# Fitting a minibinder to a homing endonuclease domain protein

The surface our binder covers is a patchwork of helices, strands and loops, where leucines and isoleucines lie among lysines and asparagines. It belongs to a DOD-type homing endonuclease domain-containing protein from a Candidatus Pacearchaeota archaeon.

Target sequence: MKKDVIKSQKELKIISINNKWIFTKAKFGPSKPTRIPLLIDEELAFFVAAIIGDGHLRKNKLQISIEISNKKLLESIKKMCKKLFNRKFNIHKIKKREGKKQTYNLIIDSKAIYNLLNIVFKIKKGKKSNIVKVPKIILKSNKSIKASFLIGIMMTEGGKRRRGIGLSTSSKQLWKDLIKIFSDIGIKVLKDKWIYKKYKKEYYGISFKREFLYIIMRECQSGQMGQILDSYFLK

Starting binder, 78 residues: MEFSDEEIDRLLRSARRENGLPPLSEEELREFRRLFREVEEGARAERLSRNQLRFIADVSYALVESGFELEDDDRRRR

Every structure and binding outcome here is computed, and none is measured. Each trial mutates the baseline, meaning the best design so far.

## Trial 1

Problem: The backbone of binder G42, in helix 2, hydrogen-bonds to target N19. Could you say whether G to V at position 42 favours binding?

Solution: No, it is predicted to be unfavourable, and the baseline stays. The variant has no reliable placement; a branched side chain may crowd this close backbone approach.

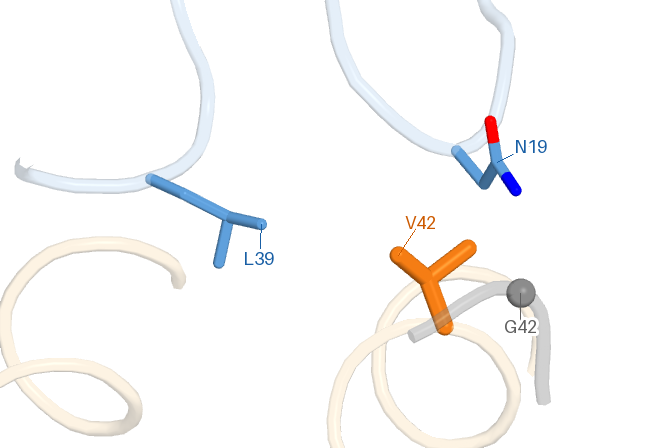
G to V at position 42, overlaid on the baseline pose near target N19 and L39, with the old residue gray, the new orange and the target blue. In every panel, a dashed line is a polar contact in that particular model; a bond that most other predictions lack is treated as absent in the text.

## Trial 2

Problem: In helix 3, binder N51 hydrogen-bonds to target I137 and S141, L63 rests against target I14, I22 and T24, and S66 hydrogen-bonds to target N115. Would you expect N to S at position 51, L to E at 63 and S to G at 66 to destabilise the complex?

Solution: Yes, severe destabilisation is predicted, so we discard them. No dependable arrangement emerges. Charge on a greasy patch and glycine in a helix are both plausible causes.

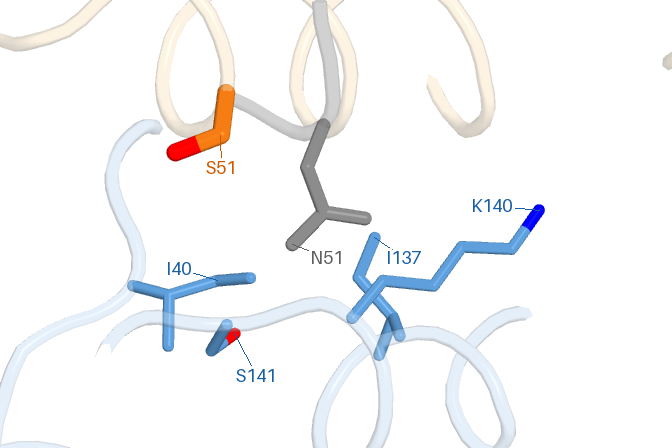
N to S at position 51, overlaid on the baseline pose near target I137, K140 and S141.

## Trial 3

Problem: Binder E38 in helix 2 grazes target N19, and D58 in helix 3 meets target V120; loop residue E71 and helix 4's R75 lack lasting contacts. With E to K at position 38, D to Q at 58, E to P at 71 and R to E at 75, does the binder hold on as well?

Solution: Yes, and even better in the prediction, making this the baseline. K38 reaches target I17, P71 lies against target I14 and I17, Q58 keeps target V120, and E75 brushes target I14 and I15. Extra nonpolar contact and less charge beside the valine may help, but no mutation earns individual credit.

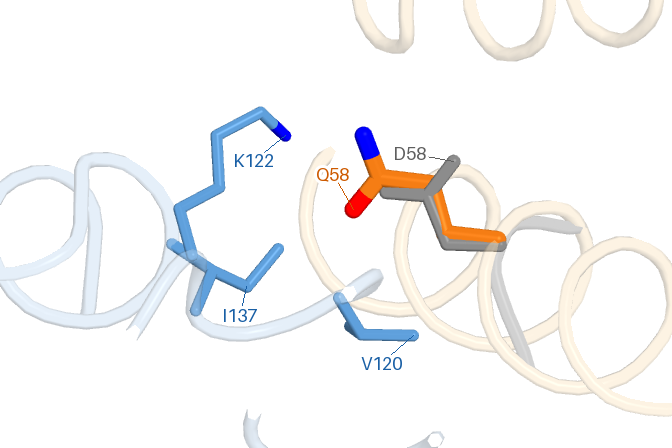
D to Q at position 58, with target V120, K122 and I137.

## Trial 4

Problem: Binder loop residue L48 touches target L39. In helix 3, Q52 contacts target L39 and hydrogen-bonds to target I40's backbone, while S60 skims target I22. Are L to W at position 48, Q to V at 52 and S to M at 60 favourable?

Solution: No, predicted binding weakens, and the baseline stands. W48 and M60 keep the old contacts, but V52 only grazes target L39, and binder N51 loses its hydrogen bonds. Valine's short, nonpolar side chain may be responsible.

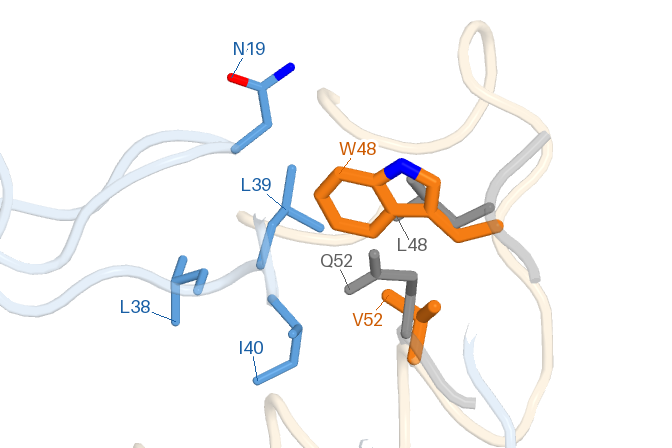
Q to V at position 52 and L to W at 48, with target L38, L39 and I40.

## Trial 5

Problem: Binder Q52 meets target L39 and I40, and F55 nestles among target L38, L39, I40, L44, V120, F121 and I137. Binder loop residue F68 covers target L12, K13, I14, T24 and A112. Would Q to F at position 52, F to L at 55 and F to W at 68 destabilise the complex?

Solution: Yes, greatly, according to the prediction; we keep the baseline. The new contacts are uncertain. Leucine may underfill the hydrophobic pocket, or the larger rings may not fit.

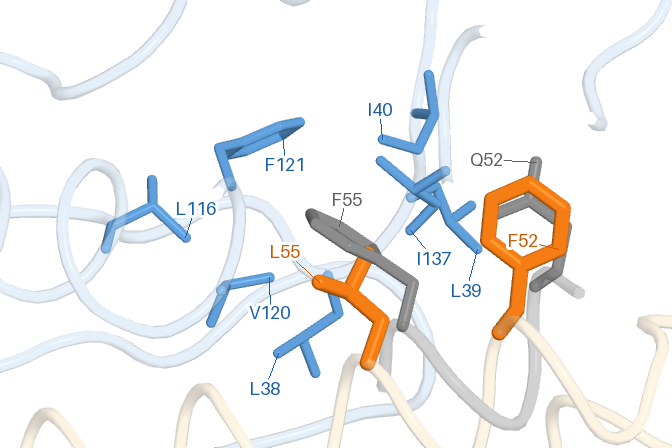
F to L at position 55 and Q to F at 52, with target L38, I40, V120 and F121.

## Trial 6

Problem: Binder L48 touches target L39, S66 hydrogen-bonds to target K111 and N115, and loop residue E69 pairs backbones with target L12 and I14. After L to Q at position 48, S to T at 66 and E to D at 69, is the grip as good?

Solution: No, the modelled grip is weaker, and we drop these mutations. D69 preserves the pairing, but Q48 scarcely reaches target L39, and T66 touches target L12 while losing target N115. Those losses may outweigh new polar contacts elsewhere.

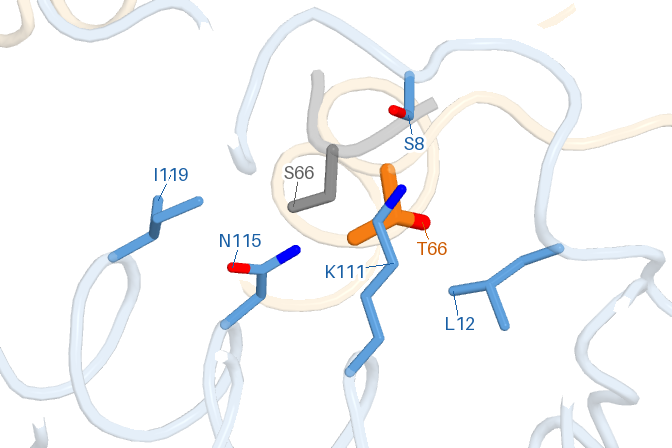
S to T at position 66, with target L12, K111 and N115.

## Trial 7

Problem: Binder N19, in helix 1, hydrogen-bonds to target K122, N51 to target I137 and S141, and E69 to target L12 and I14. Would you call N to L at position 19, N to R at 51 and E to L at 69 favourable?

Solution: No, the prediction is strongly unfavourable, and the baseline remains. No trustworthy pose shows why. Arginine near target K140 could be repelled, though this trial cannot separate the mutations.

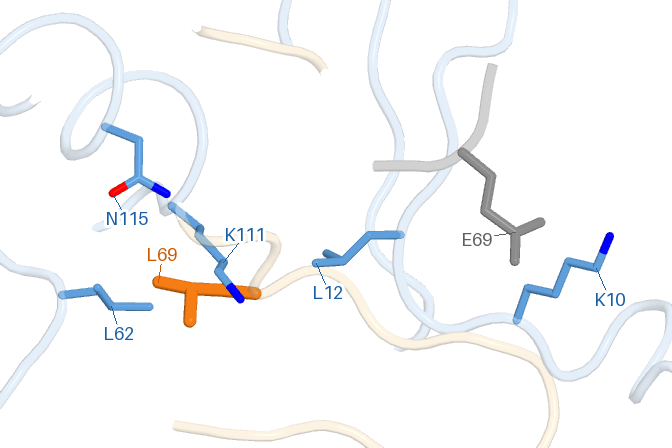
E to L at position 69, overlaid on the baseline pose near target K10 and L12.

## Trial 8

Problem: Binder V39, in helix 2, leans on target L38. Should V to H at position 39 destabilise the complex?

Solution: Yes, computed stability falls, so valine stays. Histidine keeps target L38, touches target N19 and hydrogen-bonds to target N18's backbone. The added contacts do not explain the decline; partly burying a polar ring may cost more than it returns.

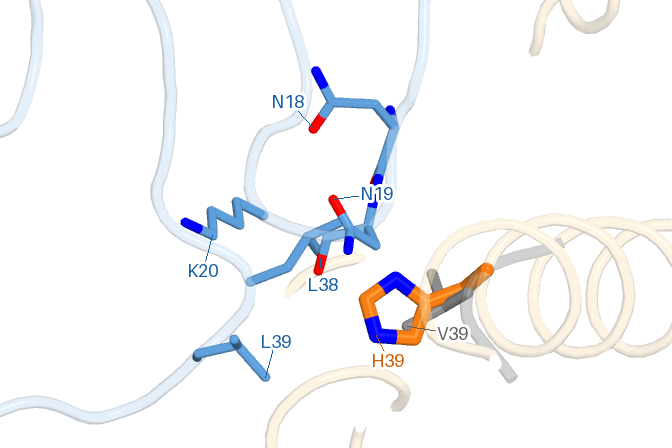
V to H at position 39, with target N18, N19 and L38.

## Trial 9

Problem: Binder F68 spans target L12, K13, I14, T24 and A112. With F to V at position 68, does the binder still hold on as well?

Solution: Yes, about as well in the prediction, leaving the baseline unchanged. Valine retains target L12 and I14, while binder G67 gains backbone hydrogen bonds with target E11 and L12. That pairing may offset the lost contacts.

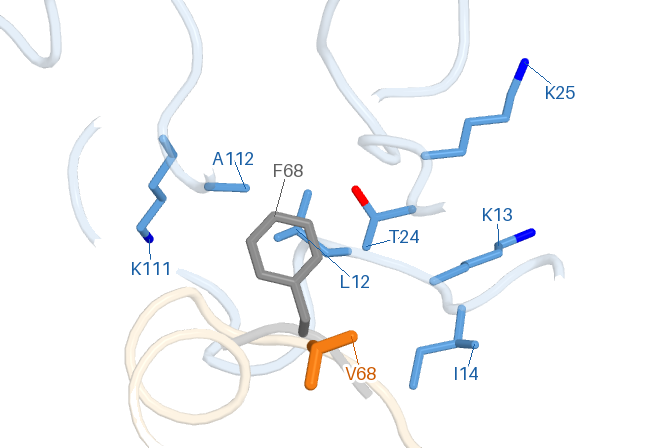
F to V at position 68, with target L12, I14 and T24.

## Trial 10

Problem: Binder Q52 lies against target L39 and I40, hydrogen-bonding to the latter's backbone. Is Q to N at position 52 a favourable change?

Solution: It is predicted to be neutral, so glutamine stays. Asparagine keeps those contacts and also bonds to target L38's backbone. Either amide seems to suit this exposed main chain.

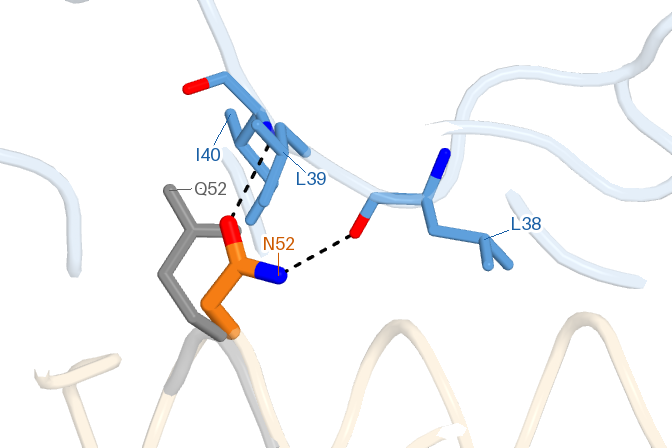
Q to N at position 52, with target L38, L39 and I40.

## Trial 11

Problem: Binder L35 in helix 2 touches target I17, and I56 in helix 3 touches target L38. Binder G67 grazes target L12, in the patch F68 covers. Would L to A at position 35, I to L at 56, G to A at 67 and F to E at 68 destabilise the complex?

Solution: Yes, predicted stability drops sharply, and none is kept. The binder finds no convincing placement. Glutamate on a nonpolar patch is one suspect, and reduced packing against target I17 another.

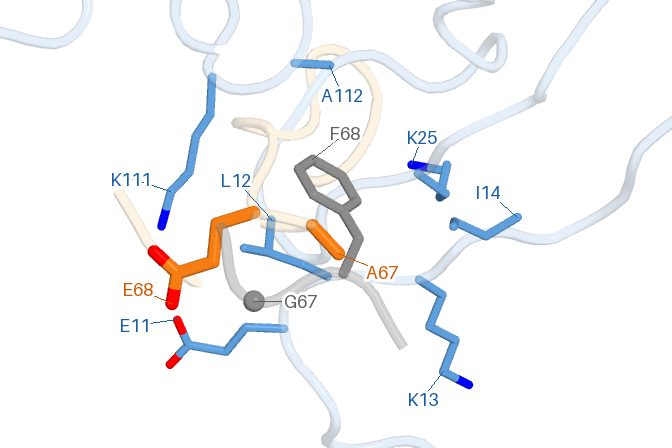
F to E at position 68 and G to A at 67, overlaid on the baseline pose near target E11, L12 and I14.

## Trial 12

Problem: Binder N19 hydrogen-bonds to target K122. With only N to L at position 19, does the binder hold on as before?

Solution: Yes, and it is predicted to hold far better, becoming the baseline. Leucine settles against target I119, and binder V39 gains target I17 and N19. Covering hydrophobic surface apparently outweighs the hydrogen bonds lost here and at binder G42 and N51. Trial 7's decline therefore probably involves its other mutations.

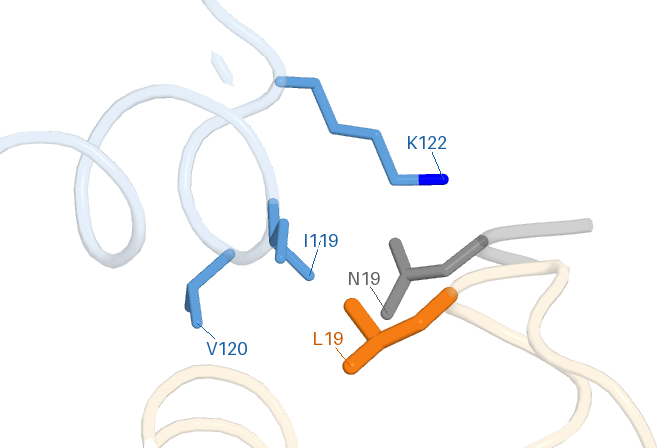
N to L at position 19, with target I119, V120 and K122.

## Trial 13

Problem: Binder R77, in helix 4, has no persistent target contact. Could R to L at position 77 favour binding?

Solution: The prediction is neither favourable nor harmful, and arginine stays. Leucine also finds no partner, which probably explains the indifference.

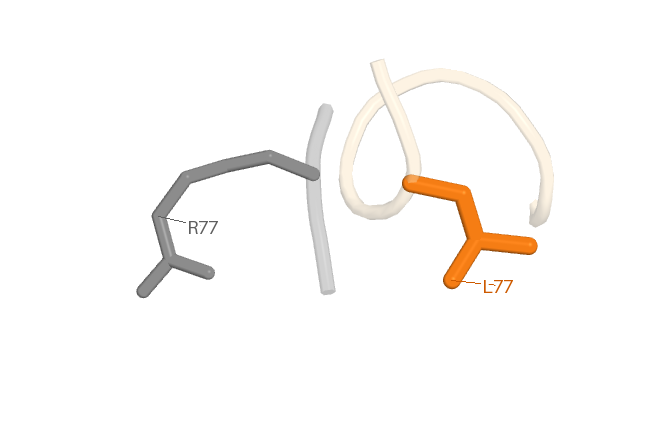
R to L at position 77, with no target residue near enough to draw.

## Trial 14

Problem: Binder A62, in helix 3, sits against target I119. Do you expect A to Y at position 62 to destabilise the complex?

Solution: Yes, the modelled complex is much less stable, so alanine remains. No reliable pose emerges; tyrosine probably needs more room than this closely packed helix face offers.

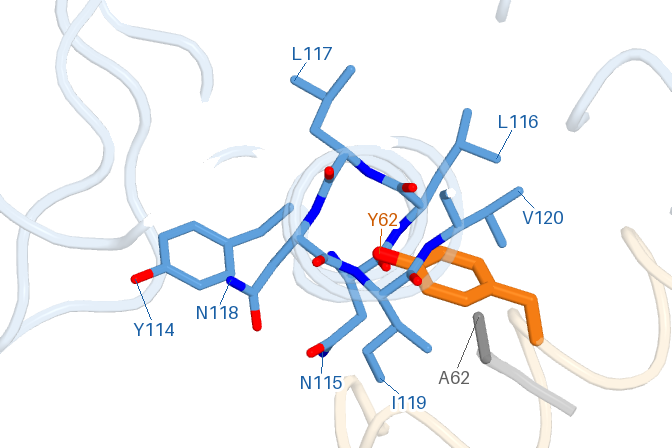
A to Y at position 62, overlaid on the baseline pose near target N115, L116 and I119.

## Trial 15

Problem: Binder I56 rests on target L38. Does the hold survive I to S at position 56?

Solution: Yes, the predicted hold is about equal, and the baseline stays. Serine still touches target L38, while contacts grow at binder L48 and N51 and shrink at V39. A large hydrophobic side chain seems unnecessary here.

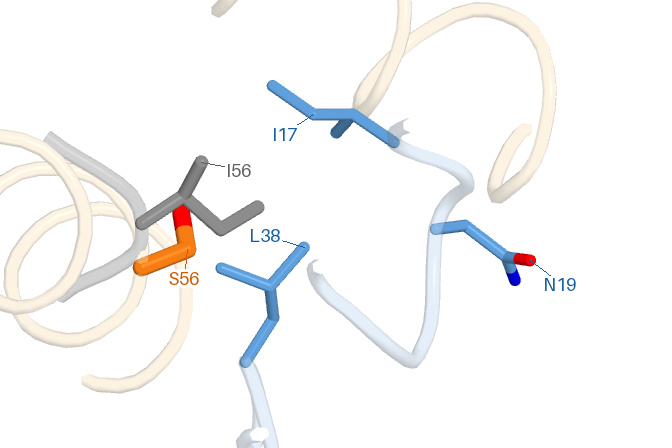
I to S at position 56, with target I17, N19 and L38.

## Trial 16

Problem: The backbone of binder E18, in helix 1, hydrogen-bonds to target K122; I56 touches target L38, and F68 covers target L12, K13, T24 and A112. Are E to A at position 18, I to S at 56 and F to V at 68 favourable together?

Solution: Yes, predicted binding improves, and this becomes the baseline. A18 only brushes target K122, S56 hydrogen-bonds to target L38's backbone, and V68 meets target L12, I14 and T24. Binder E46 gains a salt bridge to target K20. The serine and valine are each neutral in earlier trials, so the gain may come from alanine or from the combination.

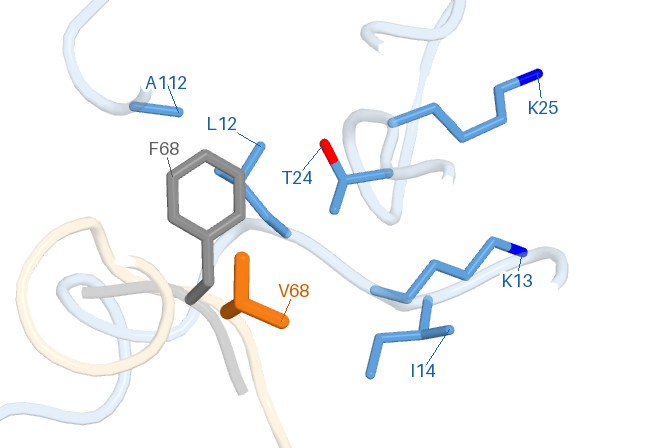
F to V at position 68, with target L12, I14, T24 and A112.

## Trial 17

Problem: The binder's own L12, in helix 1, makes no lasting target contact. Would L to A at position 12 destabilise the complex?

Solution: Yes, the predicted loss is large, and leucine stays. Alanine makes no lasting contact either, yet binder V39 loses target I17, N18 and N19, while binder L19 and L35 gain contacts. The effect looks indirect: leucine may brace the binder's helices.

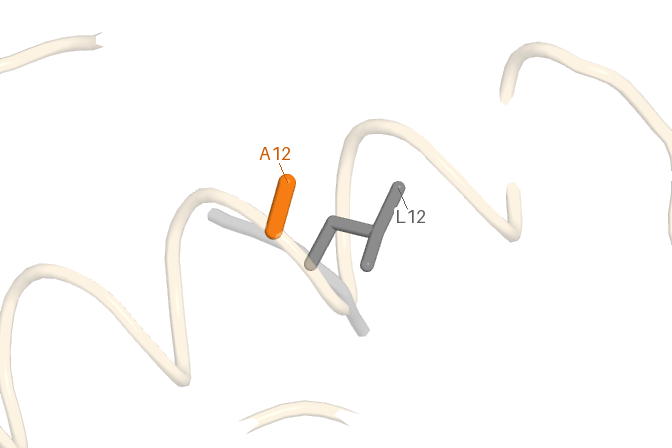
L to A at position 12, with no target residue near enough to draw.

## What this target wants

The best design is that of trial 16, predicted to bind far better than the start. It carries the mutations of trials 3, 12 and 16.

Final sequence: MEFSDEEIDRLLRSARRALGLPPLSEEELREFRRLFRKVEEGARAERLSRNQLRFSAQVSYALVESGVELPDDDERRR

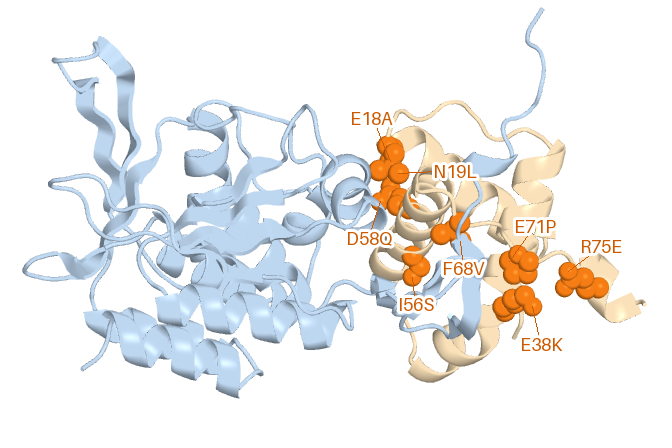
The final complex, with the target pale blue, the binder pale orange and side chains that differ from the start as orange spheres.

The predictions favour a hydrophobic centre on helix 3, with binder F55 in the pocket around target L38, V120 and F121, supported by binder V59 and L63. On the flanks, they favour leucine at binder position 19 against target I119, the clearest single gain, and nonpolar L35 and V39 beside target I17.

Where the target offers hydrogen bonds, the favoured designs answer with an amide at binder position 52, serine at 66 and backbone pairing through 67 and 69. Position 56 accepts serine or isoleucine, and 68 accepts valine or phenylalanine.

The predictions argue against bulk at binder positions 42 and 62, histidine at 39, and trimming L12, even though it lies outside the interface. Charge at 63 or 68 and shrinking F55 also look risky, although that evidence comes only from combined mutations.